# Side-chain swaps in a nanobody designed against ribosome-binding factor A

The target was ribosome-binding factor A from Polyangiaceae.

Target sequence: MGKDRSRSRAGARSGVDADSLFGGTAARKAQRKERQLCRQVQEAVSDALAALRDDVLQDVWVMDVEPAPDASRLAVIVRGGPSSPPDEVVARLERVAGYVRSEVAAAITRKRAPTLTFQVLPPEVAP

Starting nanobody, numbered sequentially along the chain: QVQLVESGGGLVQAGGSLRLSCAASGFTFSSNIMYWYRQAPGKEREWVAAILISGSRTRYADSVKGRFTISRDNAKNTVYLQMNSLKPEDTAVYYCNVNALDESGKQKFYWGQGTQVTVSA

A model of the two together, with the target as the first chain:
């Protein structure tokens, strides 16, 4: 630890500890990091799917990535092409899930890649 | 086992309102996107609305935008469809849907039994 942050903690001598005064700040920082992770995963999944030459998966659009429920398990929300039933899209994604997870792990700097699940929206849903 | 049970359908005059409910069990409700579909007589089942995991992100078919609102209550494992300004064209059986993991860990689509909505001219 090259930086010393002890001065901020020392300010809690009024009988109220620093964590209770700044609990909302820690929650906001965690939320920002979680949103950043979701954006990184969205890009990595999009890149991984684009590298595949699967006729169904080449039309898949990665709409969003959301915690489900937290940063250790993310829902990757996708839409298939107009001719691809959602259950076929799910089946194709399941076949490549290991590859996609590897590509995500290589693209992010975390020690452990999050678990990914796929949620396939109907093709009628606009991007 | 995943179960979805719709309720709240009925007969209503054009311009009226109904609120549909879908009680869900057998999966982690708060971690899944929930959907409404409908099927009119002689037509294919069509997507109506989706509510994403965060609950503040919603999507609608063009035919219902501005009139229908999807919402969820994660404490009650329930998804709702508020239908306003109803038209005869909205007459259909309405279905709740989820793509959730089964007991073997495979994702599957699950459907409720449906609830009939009839809008009279």
């Amino acid at each position: 630890m090259g930086k010393d942050r002890s001065r901020s903690r020392a300010g809690a001598r009024s009988g109220v500890d620093a964590d209770s005064l700044f609990g909302g700040t820690a929650a906001r920082k965690a939320q920002r990091k979680e949103r950043q992770l979701c954006r990184q995963v969205q890009e990595a999944v999009s890149d991984a799917l684009a590298a595949l030459r699967d006729d169904v998966l080449q039309d898949v659009w990665v709409m969003d990535v959301e915690p489900a429920p937290d940063a250790s398990r993310l829902a990757v929300i996708v839409r298939g092409g107009p001719s691809s039933p959602p259950d076929e899209v799910v089946a194709r994604l399941e076949r490549v899930a290991g590859y996609v997870r590897s590509e995500v792990a290589a693209a992010i700097t975390r020690k452990r890649a999050p678990t990914l699940t796929f949620q396939v929206l109907p093709p009628e849903v606009a991007p | 086992q995943v179960q979805l049970v719709e309720s709240g359908g009925g007969l209503v005059q054009a311009g009226g309102s109904l609120r549909l409910s879908c009680a869900a069990s057998g999966f982690t409700f708060s971690s899944n996107i929930m959907y409404w579909y409908r099927q009119a007589p002689g037509k294919e089942r069509e997507w109506v609305a989706a509510i994403l995991i965060s609950g503040s992100r919603t999507r609608y078919a063009d035919s219902v935008k501005g009139r229908f609102t999807i919402s969820r209550d994660n404490a009650k494992n329930t998804v709702y469809l508020q239908m306003n300004s109803l038209k005869p064209e909205d007459t259909a059986v309405y279905y709740c849907n989820v793509n959730a993991l089964d007991e073997s860990g495979k994702q599957k689509f699950y459907w409720g039994q449906g609830t009939q909505v009839t809008v009279s001219a």

All structures and binding effects were computed, not measured, and may be mistaken.

## 1. S31N, I33P and L52F

In the starting design, the first reference, Ser31 lay against target Ala68, Ile33 against target Ile77, Gln119 and Leu121, and Leu52 against target Ile77. Incorporating S31N, I33P and L52F was predicted to reduce affinity. The mutant had no reliable pose, although proline, lacking a backbone NH, may have distorted CDR1.

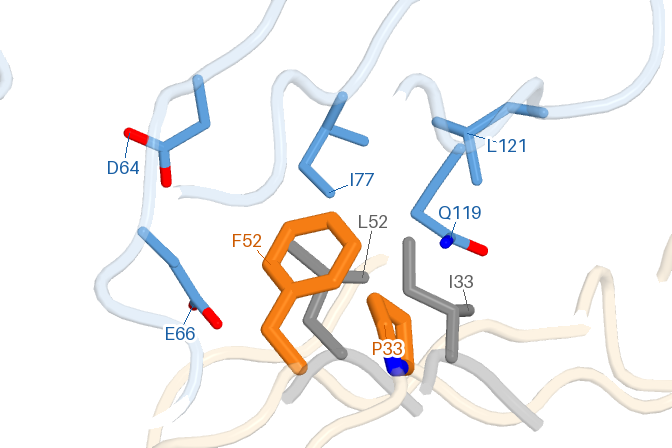
I33P and L52F near target Ile77, Gln119 and Leu121, with old side chains gray, new ones orange and target residues blue. Here and below, any dashes link polar atoms that lie close in one sampled model; the text goes by what most predictions agree on, which may be fewer bonds.

## 2. S31M, I53V and S54D

Ser31 touched target Ala68, while the backbones of CDR2 residues Ile53 and Ser54 hydrogen-bonded to target Glu66. Under S31M, I53V and S54D, predicted affinity moved downward. No dependable pose emerged, but repulsion between Asp54 and the target glutamate was one possible cause.

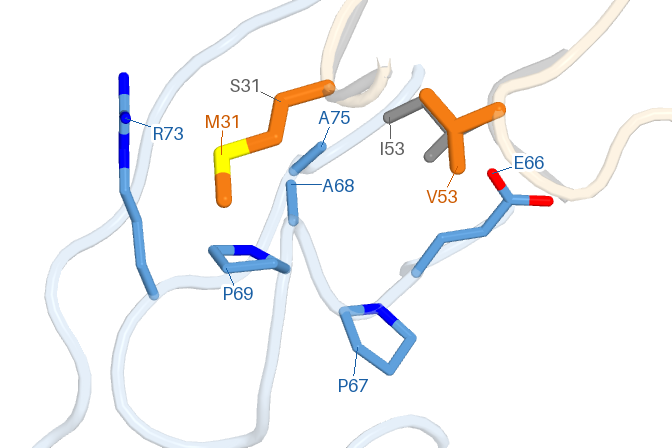
I53V and S31M, overlaid on the earlier pose, near target Glu66, Ala68 and Arg73.

## 3. S31A, N32H and F109L

Besides the Ser31 contact, Asn32 hydrogen-bonded to target Gln119, and CDR3 residue Phe109 covered target Pro86, Asp87 and Val90. Binding was modelled for S31A, N32H and F109L, which together weakened it. The mutant could not be placed with confidence, leaving the loss unexplained.

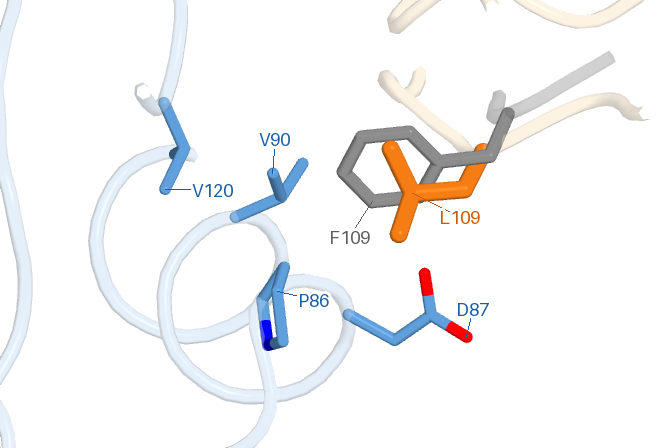
F109L near target Pro86, Asp87 and Val90.

## 4. L52W and I53H

In CDR2, Leu52 rested on target Ile77 and the Ile53 backbone bonded to target Glu66. Incorporating L52W and I53H was predicted to boost affinity, and both were carried forward. Trp52 reached target Leu121 and Val125, although binder Ile33 and Tyr35 lost touch with that leucine. His53 hydrogen-bonded to target Glu66 and packed against it and Ala68. The rings probably covered more of this surface than the aliphatic side chains had.

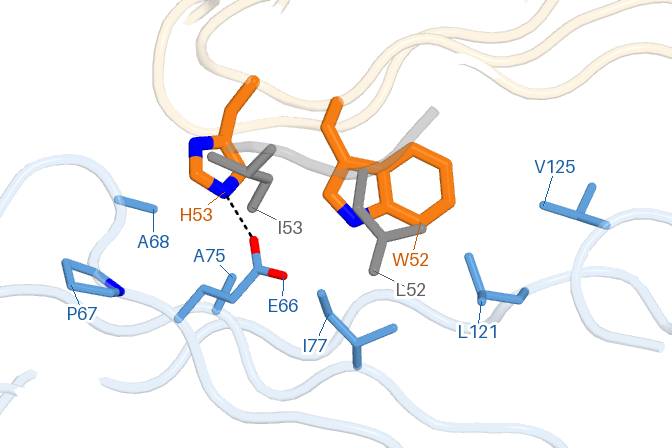
I53H and L52W near target Glu66, Ala68, Leu121 and Val125.

## 5. Q107Y and F109Y

Gln107 lay against target Phe118 and bonded to its backbone, while Phe109 covered target Pro86, Asp87 and Val90. Under Q107Y and F109Y, computed affinity rose, and the mutant became the reference. Tyr107 packed against target Val90, Glu94 and Val120, forming hydrogen bonds with the latter two, whereas Tyr109 only grazed the target. Binder Leu101 also gained target Leu93 and Glu94. A closer fit of CDR3 against this helix may have explained the gain.

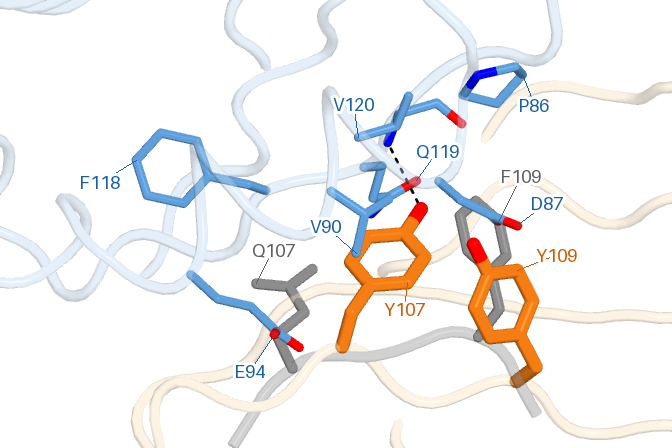
Q107Y and F109Y near target Asp87, Val90, Glu94 and Val120.

## 6. I33T, D102E and Y107T

Ile33 touched target Ile77 and bonded through its backbone to target Gln119. The Asp102 backbone bonded to target Arg101, and Tyr107 lay on target Val90, Glu94 and Val120. Binding was modelled for I33T, D102E and Y107T, which hurt it severely. No reliable pose was obtained, but the two threonines offered less nonpolar surface, which may have contributed.

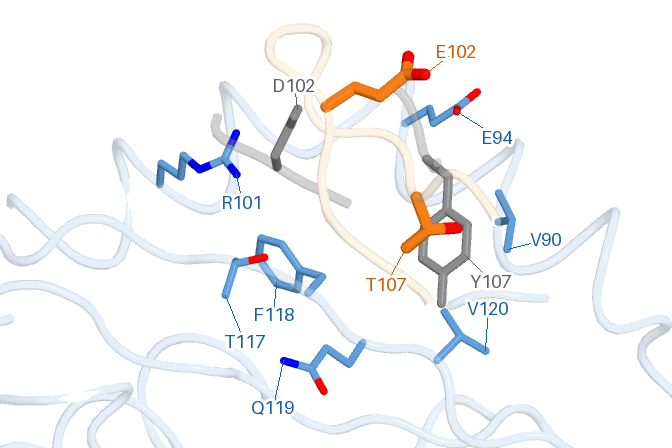
Y107T and D102E, overlaid on the earlier pose, near target Val90, Glu94 and Arg101.

## 7. R59W and G105H

Arg59 in CDR2 touched target Val125 and Pro127 and bonded to the valine's backbone, while Gly105 in CDR3 skimmed target Glu94. Incorporating R59W and G105H was predicted to reduce affinity sharply. The pose was uncertain. Either ring might have crowded the interface, or CDR3 might have needed glycine's flexibility.

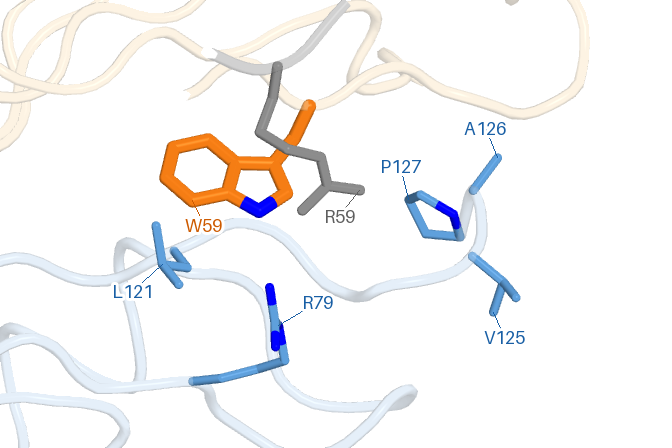
R59W near target Val125, Ala126 and Pro127.

## 8. R57A, G105A and Y107F

Arg57 formed a salt bridge with target Asp64, Gly105 skimmed target Glu94, and the Tyr107 hydroxyl bonded to the backbone of target Val120. Under R57A, G105A and Y107F, predicted affinity fell. Neither alanine made a stable contact, and Phe107 still packed against target Val90 and Glu94 but without hydrogen bonds. Binder Trp52 also lost target Val125. These losses may have added up, though none was tested alone.

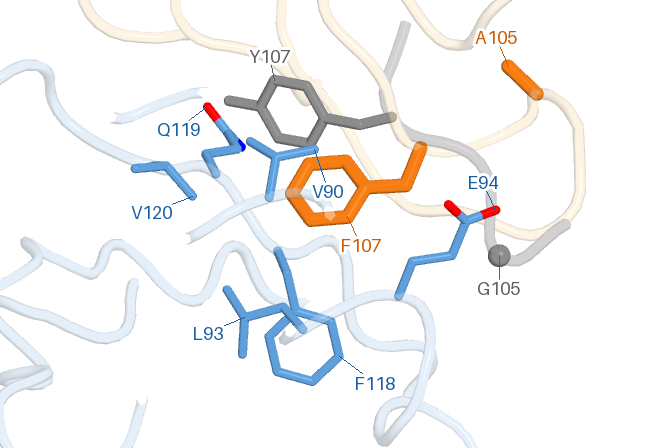
Y107F and G105A near target Val90, Glu94 and Val120.

## 9. I33L, W52H and A100L

Ile33 contacted target Ile77 and Gln119, Trp52 covered target Leu121 and Val125, and Ala100 in CDR3 brushed target Thr117, Phe118 and Gln119. Binding was modelled for I33L, W52H and A100L, which greatly weakened it. No trustworthy pose emerged. Histidine offered less hydrophobic surface than tryptophan, and binder Leu100 may have lacked room beside the target strand.

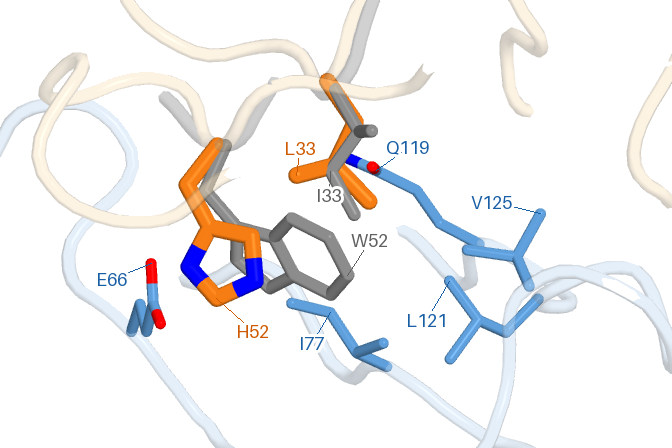
W52H and I33L, overlaid on the earlier pose, near target Ile77, Leu121 and Val125.

## 10. Y35M and Y107W

Tyr35 rested on target Pro122 and Val125, and Tyr107 on target Val90, Glu94 and Val120. Incorporating Y35M and Y107W left predicted affinity about the same, so the reference stood. Met35 packed against target Leu121 and Pro122, and Trp107 against target Val90, Leu93, Glu94 and Phe118. New packing may have offset the hydrogen bonds lost at binder positions 31 and 107.

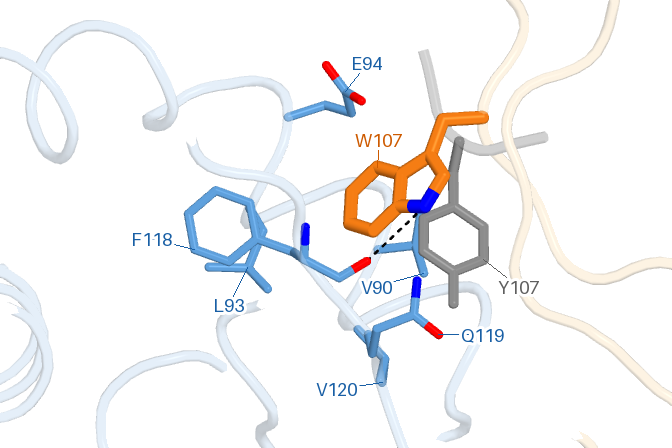
Y107W near target Val90, Leu93, Glu94 and Phe118.

## 11. I33V, H53P and L101P

Ile33 contacted target Ile77 and Gln119, and His53 bonded to target Glu66. Binder Leu101 packed against target Leu93, Glu94 and Phe118, with backbone bonds to Thr117 and Phe118. Under I33V, H53P and L101P, computed affinity moved upward, and all three were kept.

Val33 packed against target Ile77, Gln119 and Leu121, but Pro53 made only glancing contacts and Pro101 no stable ones. Binder Trp52 gained a hydrogen bond to target Asp64, and Tyr35 regained target Leu121. The prolines may have helped indirectly, by stiffening their loops.

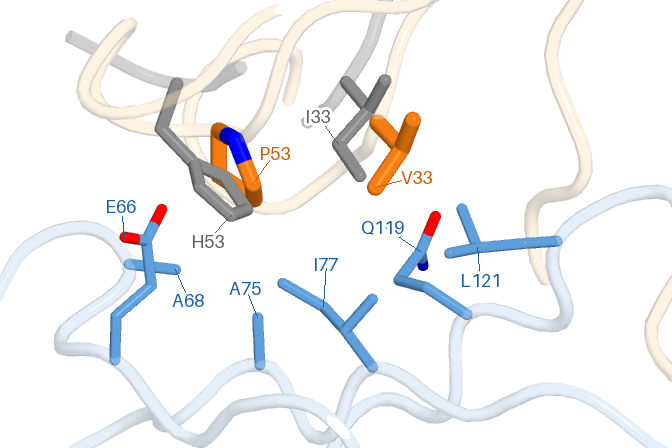
H53P and I33V near target Glu66, Ile77, Gln119 and Leu121.

## 12. W52L, P53I and Y107Q

Trp52 now spanned target Asp64, Glu66, Ile77 and Leu121, with Pro53 lightly touching alongside. Tyr107 bonded to target Glu94, Thr117 and Phe118. Binding was modelled for the reversions W52L, P53I and Y107Q, which hurt it badly. Leu52 lost target Leu121 and the bond to Asp64, the Ile53 backbone bonded to target Glu66, and Gln107 touched only target Val90. Losing the indole, which supplied both broad packing and an NH donor, was a plausible cause.

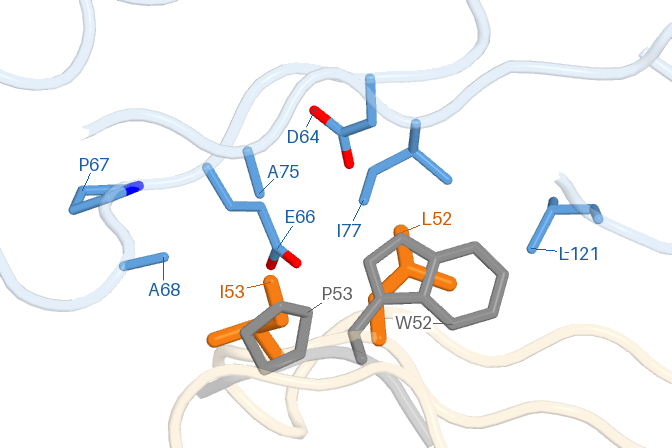
W52L and P53I near target Asp64, Glu66, Ile77 and Leu121.

## 13. N32E, Y35L and Y107S

Asn32 bonded to target Gln119, Tyr35 covered target Leu121 and Pro122, and Tyr107 contacted target Glu94, Thr117 and Phe118. Incorporating N32E, Y35L and Y107S was predicted to lower affinity. Glu32 and Leu35 retained their predecessors' contacts, while Ser107 bonded only to target Glu94. Reduced bulk at 107 or the new charge at 32 may have mattered, but the contacts did not settle which.

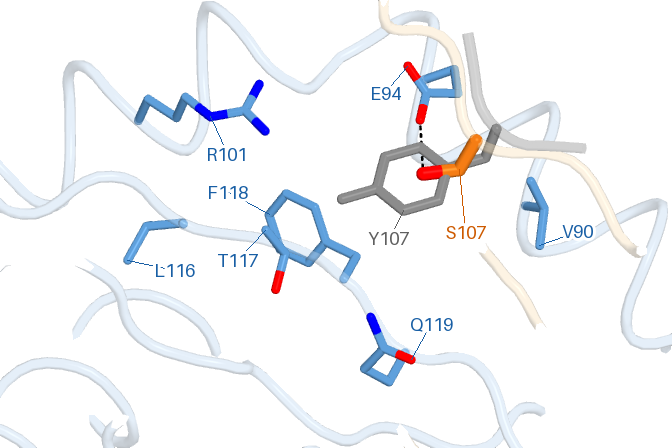
Y107S near target Glu94, Thr117 and Phe118.

## 14. V33I, Y107Q and Y109F

Val33 sat on target Ile77, Gln119 and Leu121, Tyr107 contacted target Glu94, Thr117 and Phe118, and Tyr109 grazed target Pro86, Asp87 and Val90. Under V33I, Y107Q and Y109F, predicted affinity scarcely moved, and the reference was retained. Ile33 reproduced the valine's contacts, Gln107 touched target Val90 and kept the backbone bond to Glu94, and Phe109 had no lasting contact. Tyr107 thus appeared dispensable here, pointing to the CDR2 swaps as the likelier problem in mutant 12.

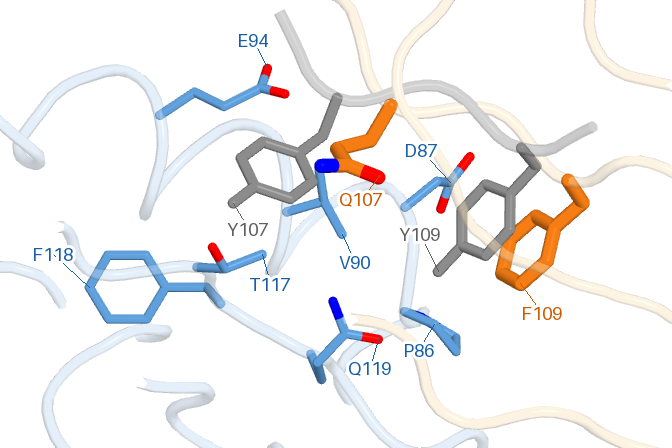
Y107Q and Y109F near target Val90, Glu94 and Phe118.

## 15. S30Y, R57T and R59L

Ser30 in CDR1 brushed target Ala68 and Pro69. Arg57 formed a salt bridge with target Asp64, and Arg59 touched target Val125 and bonded to the backbones of Ala126 and Pro127. Binding was modelled for S30Y, R57T and R59L, which strengthened it, making this mutant the reference.

Tyr30 packed against target Ala68 and Pro69, while Thr57 and Leu59 made only faint contact. Binder Tyr37 gained packing with target Glu124, and Tyr109 with target Pro86. The added aromatic contacts may have outweighed the arginines' bonds, which can be worth little when exposed to water.

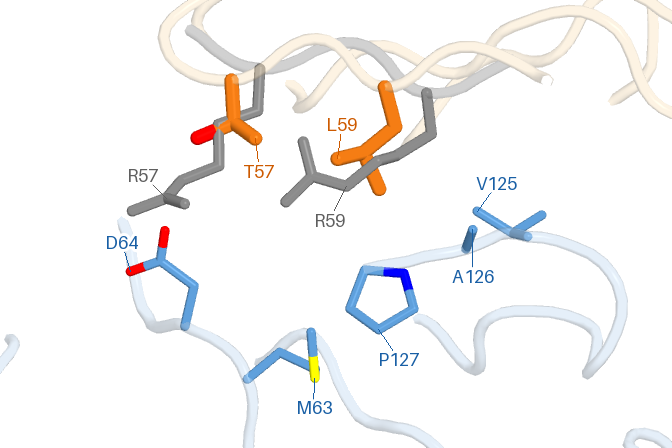
R59L and R57T near target Asp64, Val125 and Pro127.

## 16. T28A and P53D

Thr28 in CDR1 grazed target Arg73, and Pro53 lightly touched target Glu66, Ala68, Ala75 and Ile77. Incorporating T28A and P53D was predicted to cut affinity steeply. No reliable pose was found, but a carboxylate probably suited neither the target glutamate nor its nonpolar neighbors.

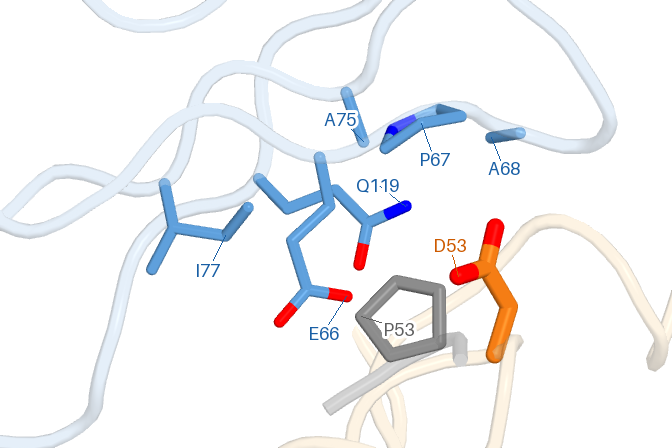
P53D near target Glu66, Ala68, Ala75 and Ile77.

## 17. V33F, W52F and S56K

Val33 and Trp52 shared target Ile77 and Leu121, Trp52 also bonded to target Asp64, and Ser56 in CDR2 bonded to target Glu66. Under V33F, W52F and S56K, computed affinity dropped markedly. The mutant had no convincing pose. Phe33 may have been too bulky, and Phe52 could not donate the indole's hydrogen bond.

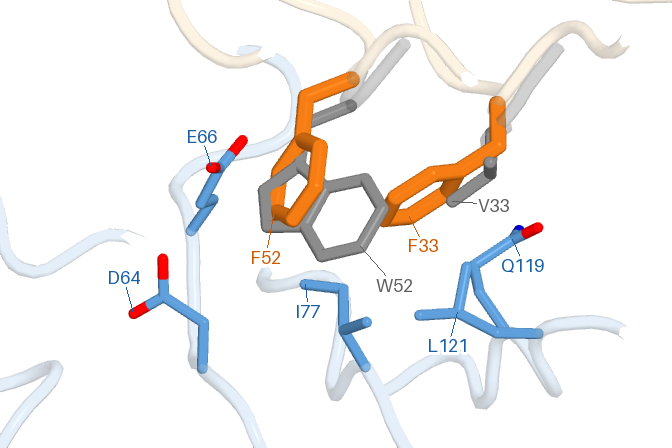
V33F and W52F near target Asp64, Ile77 and Leu121.

## 18. N32E, W52V and Y107L

Asn32 bonded to target Gln119, Trp52 spanned target Asp64, Glu66, Ile77 and Leu121, and Tyr107 touched target Val90. Binding was modelled for N32E, W52V and Y107L, which greatly impaired it. The pose was again unreliable, though valine was probably too small to replace tryptophan.

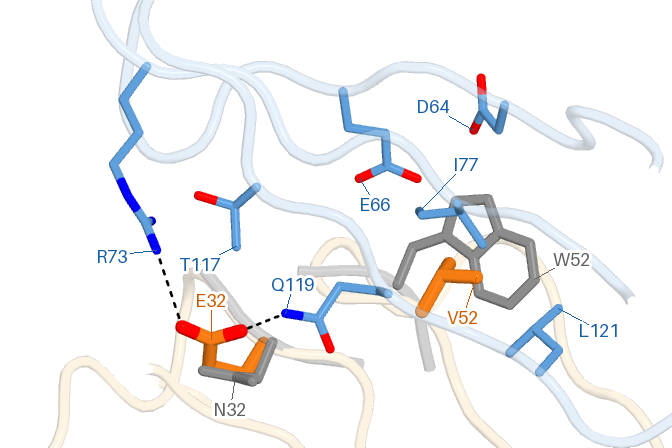
W52V and N32E near target Asp64, Ile77, Gln119 and Leu121.

## What the predictions favored

The best design was mutant 15, which carried S30Y, I33V, L52W, I53P, R57T, R59L, L101P, Q107Y and F109Y. It had a confidently modelled interface and was predicted to bind far better than the starting nanobody.

Final sequence: QVQLVESGGGLVQAGGSLRLSCAASGFTFYSNVMYWYRQAPGKEREWVAAIWPSGSTTLYADSVKGRFTISRDNAKNTVYLQMNSLKPEDTAVYYCNVNAPDESGKYKYYWGQGTQVTVSA

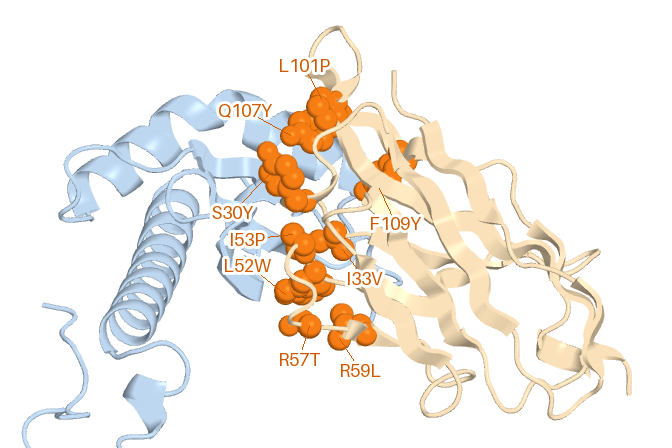
The final complex, with the target pale blue, the binder pale orange and side chains differing from the start as orange spheres.

Because swaps were always combined, preferences at single positions remained inferences. The predictions favored covering target Ile77 and Leu121 with tryptophan at binder position 52 and valine or isoleucine at 33. Every mutant that replaced Trp52 fared far worse. Around this core, they favored neutral polar binder residues: Ser31 for target Ala68 and Arg73, Asn32 for target Gln119, and Ser54 and Ser56 for target Glu66.

Binder aromatics covered the edges, with Tyr30 on target Ala68 and Pro69, and Tyr35, Tyr37 and Trp47 along the target's tail from Leu121 to Ala126. Tyr107 and Tyr109 met the helix at target Val90 and Pro86, although alternatives were tolerated at both positions. Prolines were accommodated at binder positions 53 and 101, and the arginines at 57 and 59 were not required.

The predictions disfavored mutants with acidic residues at binder positions 32, 53 or 54, those that replaced Ser31 or Gly105, and those without a beta-branched hydrophobic side chain at 33.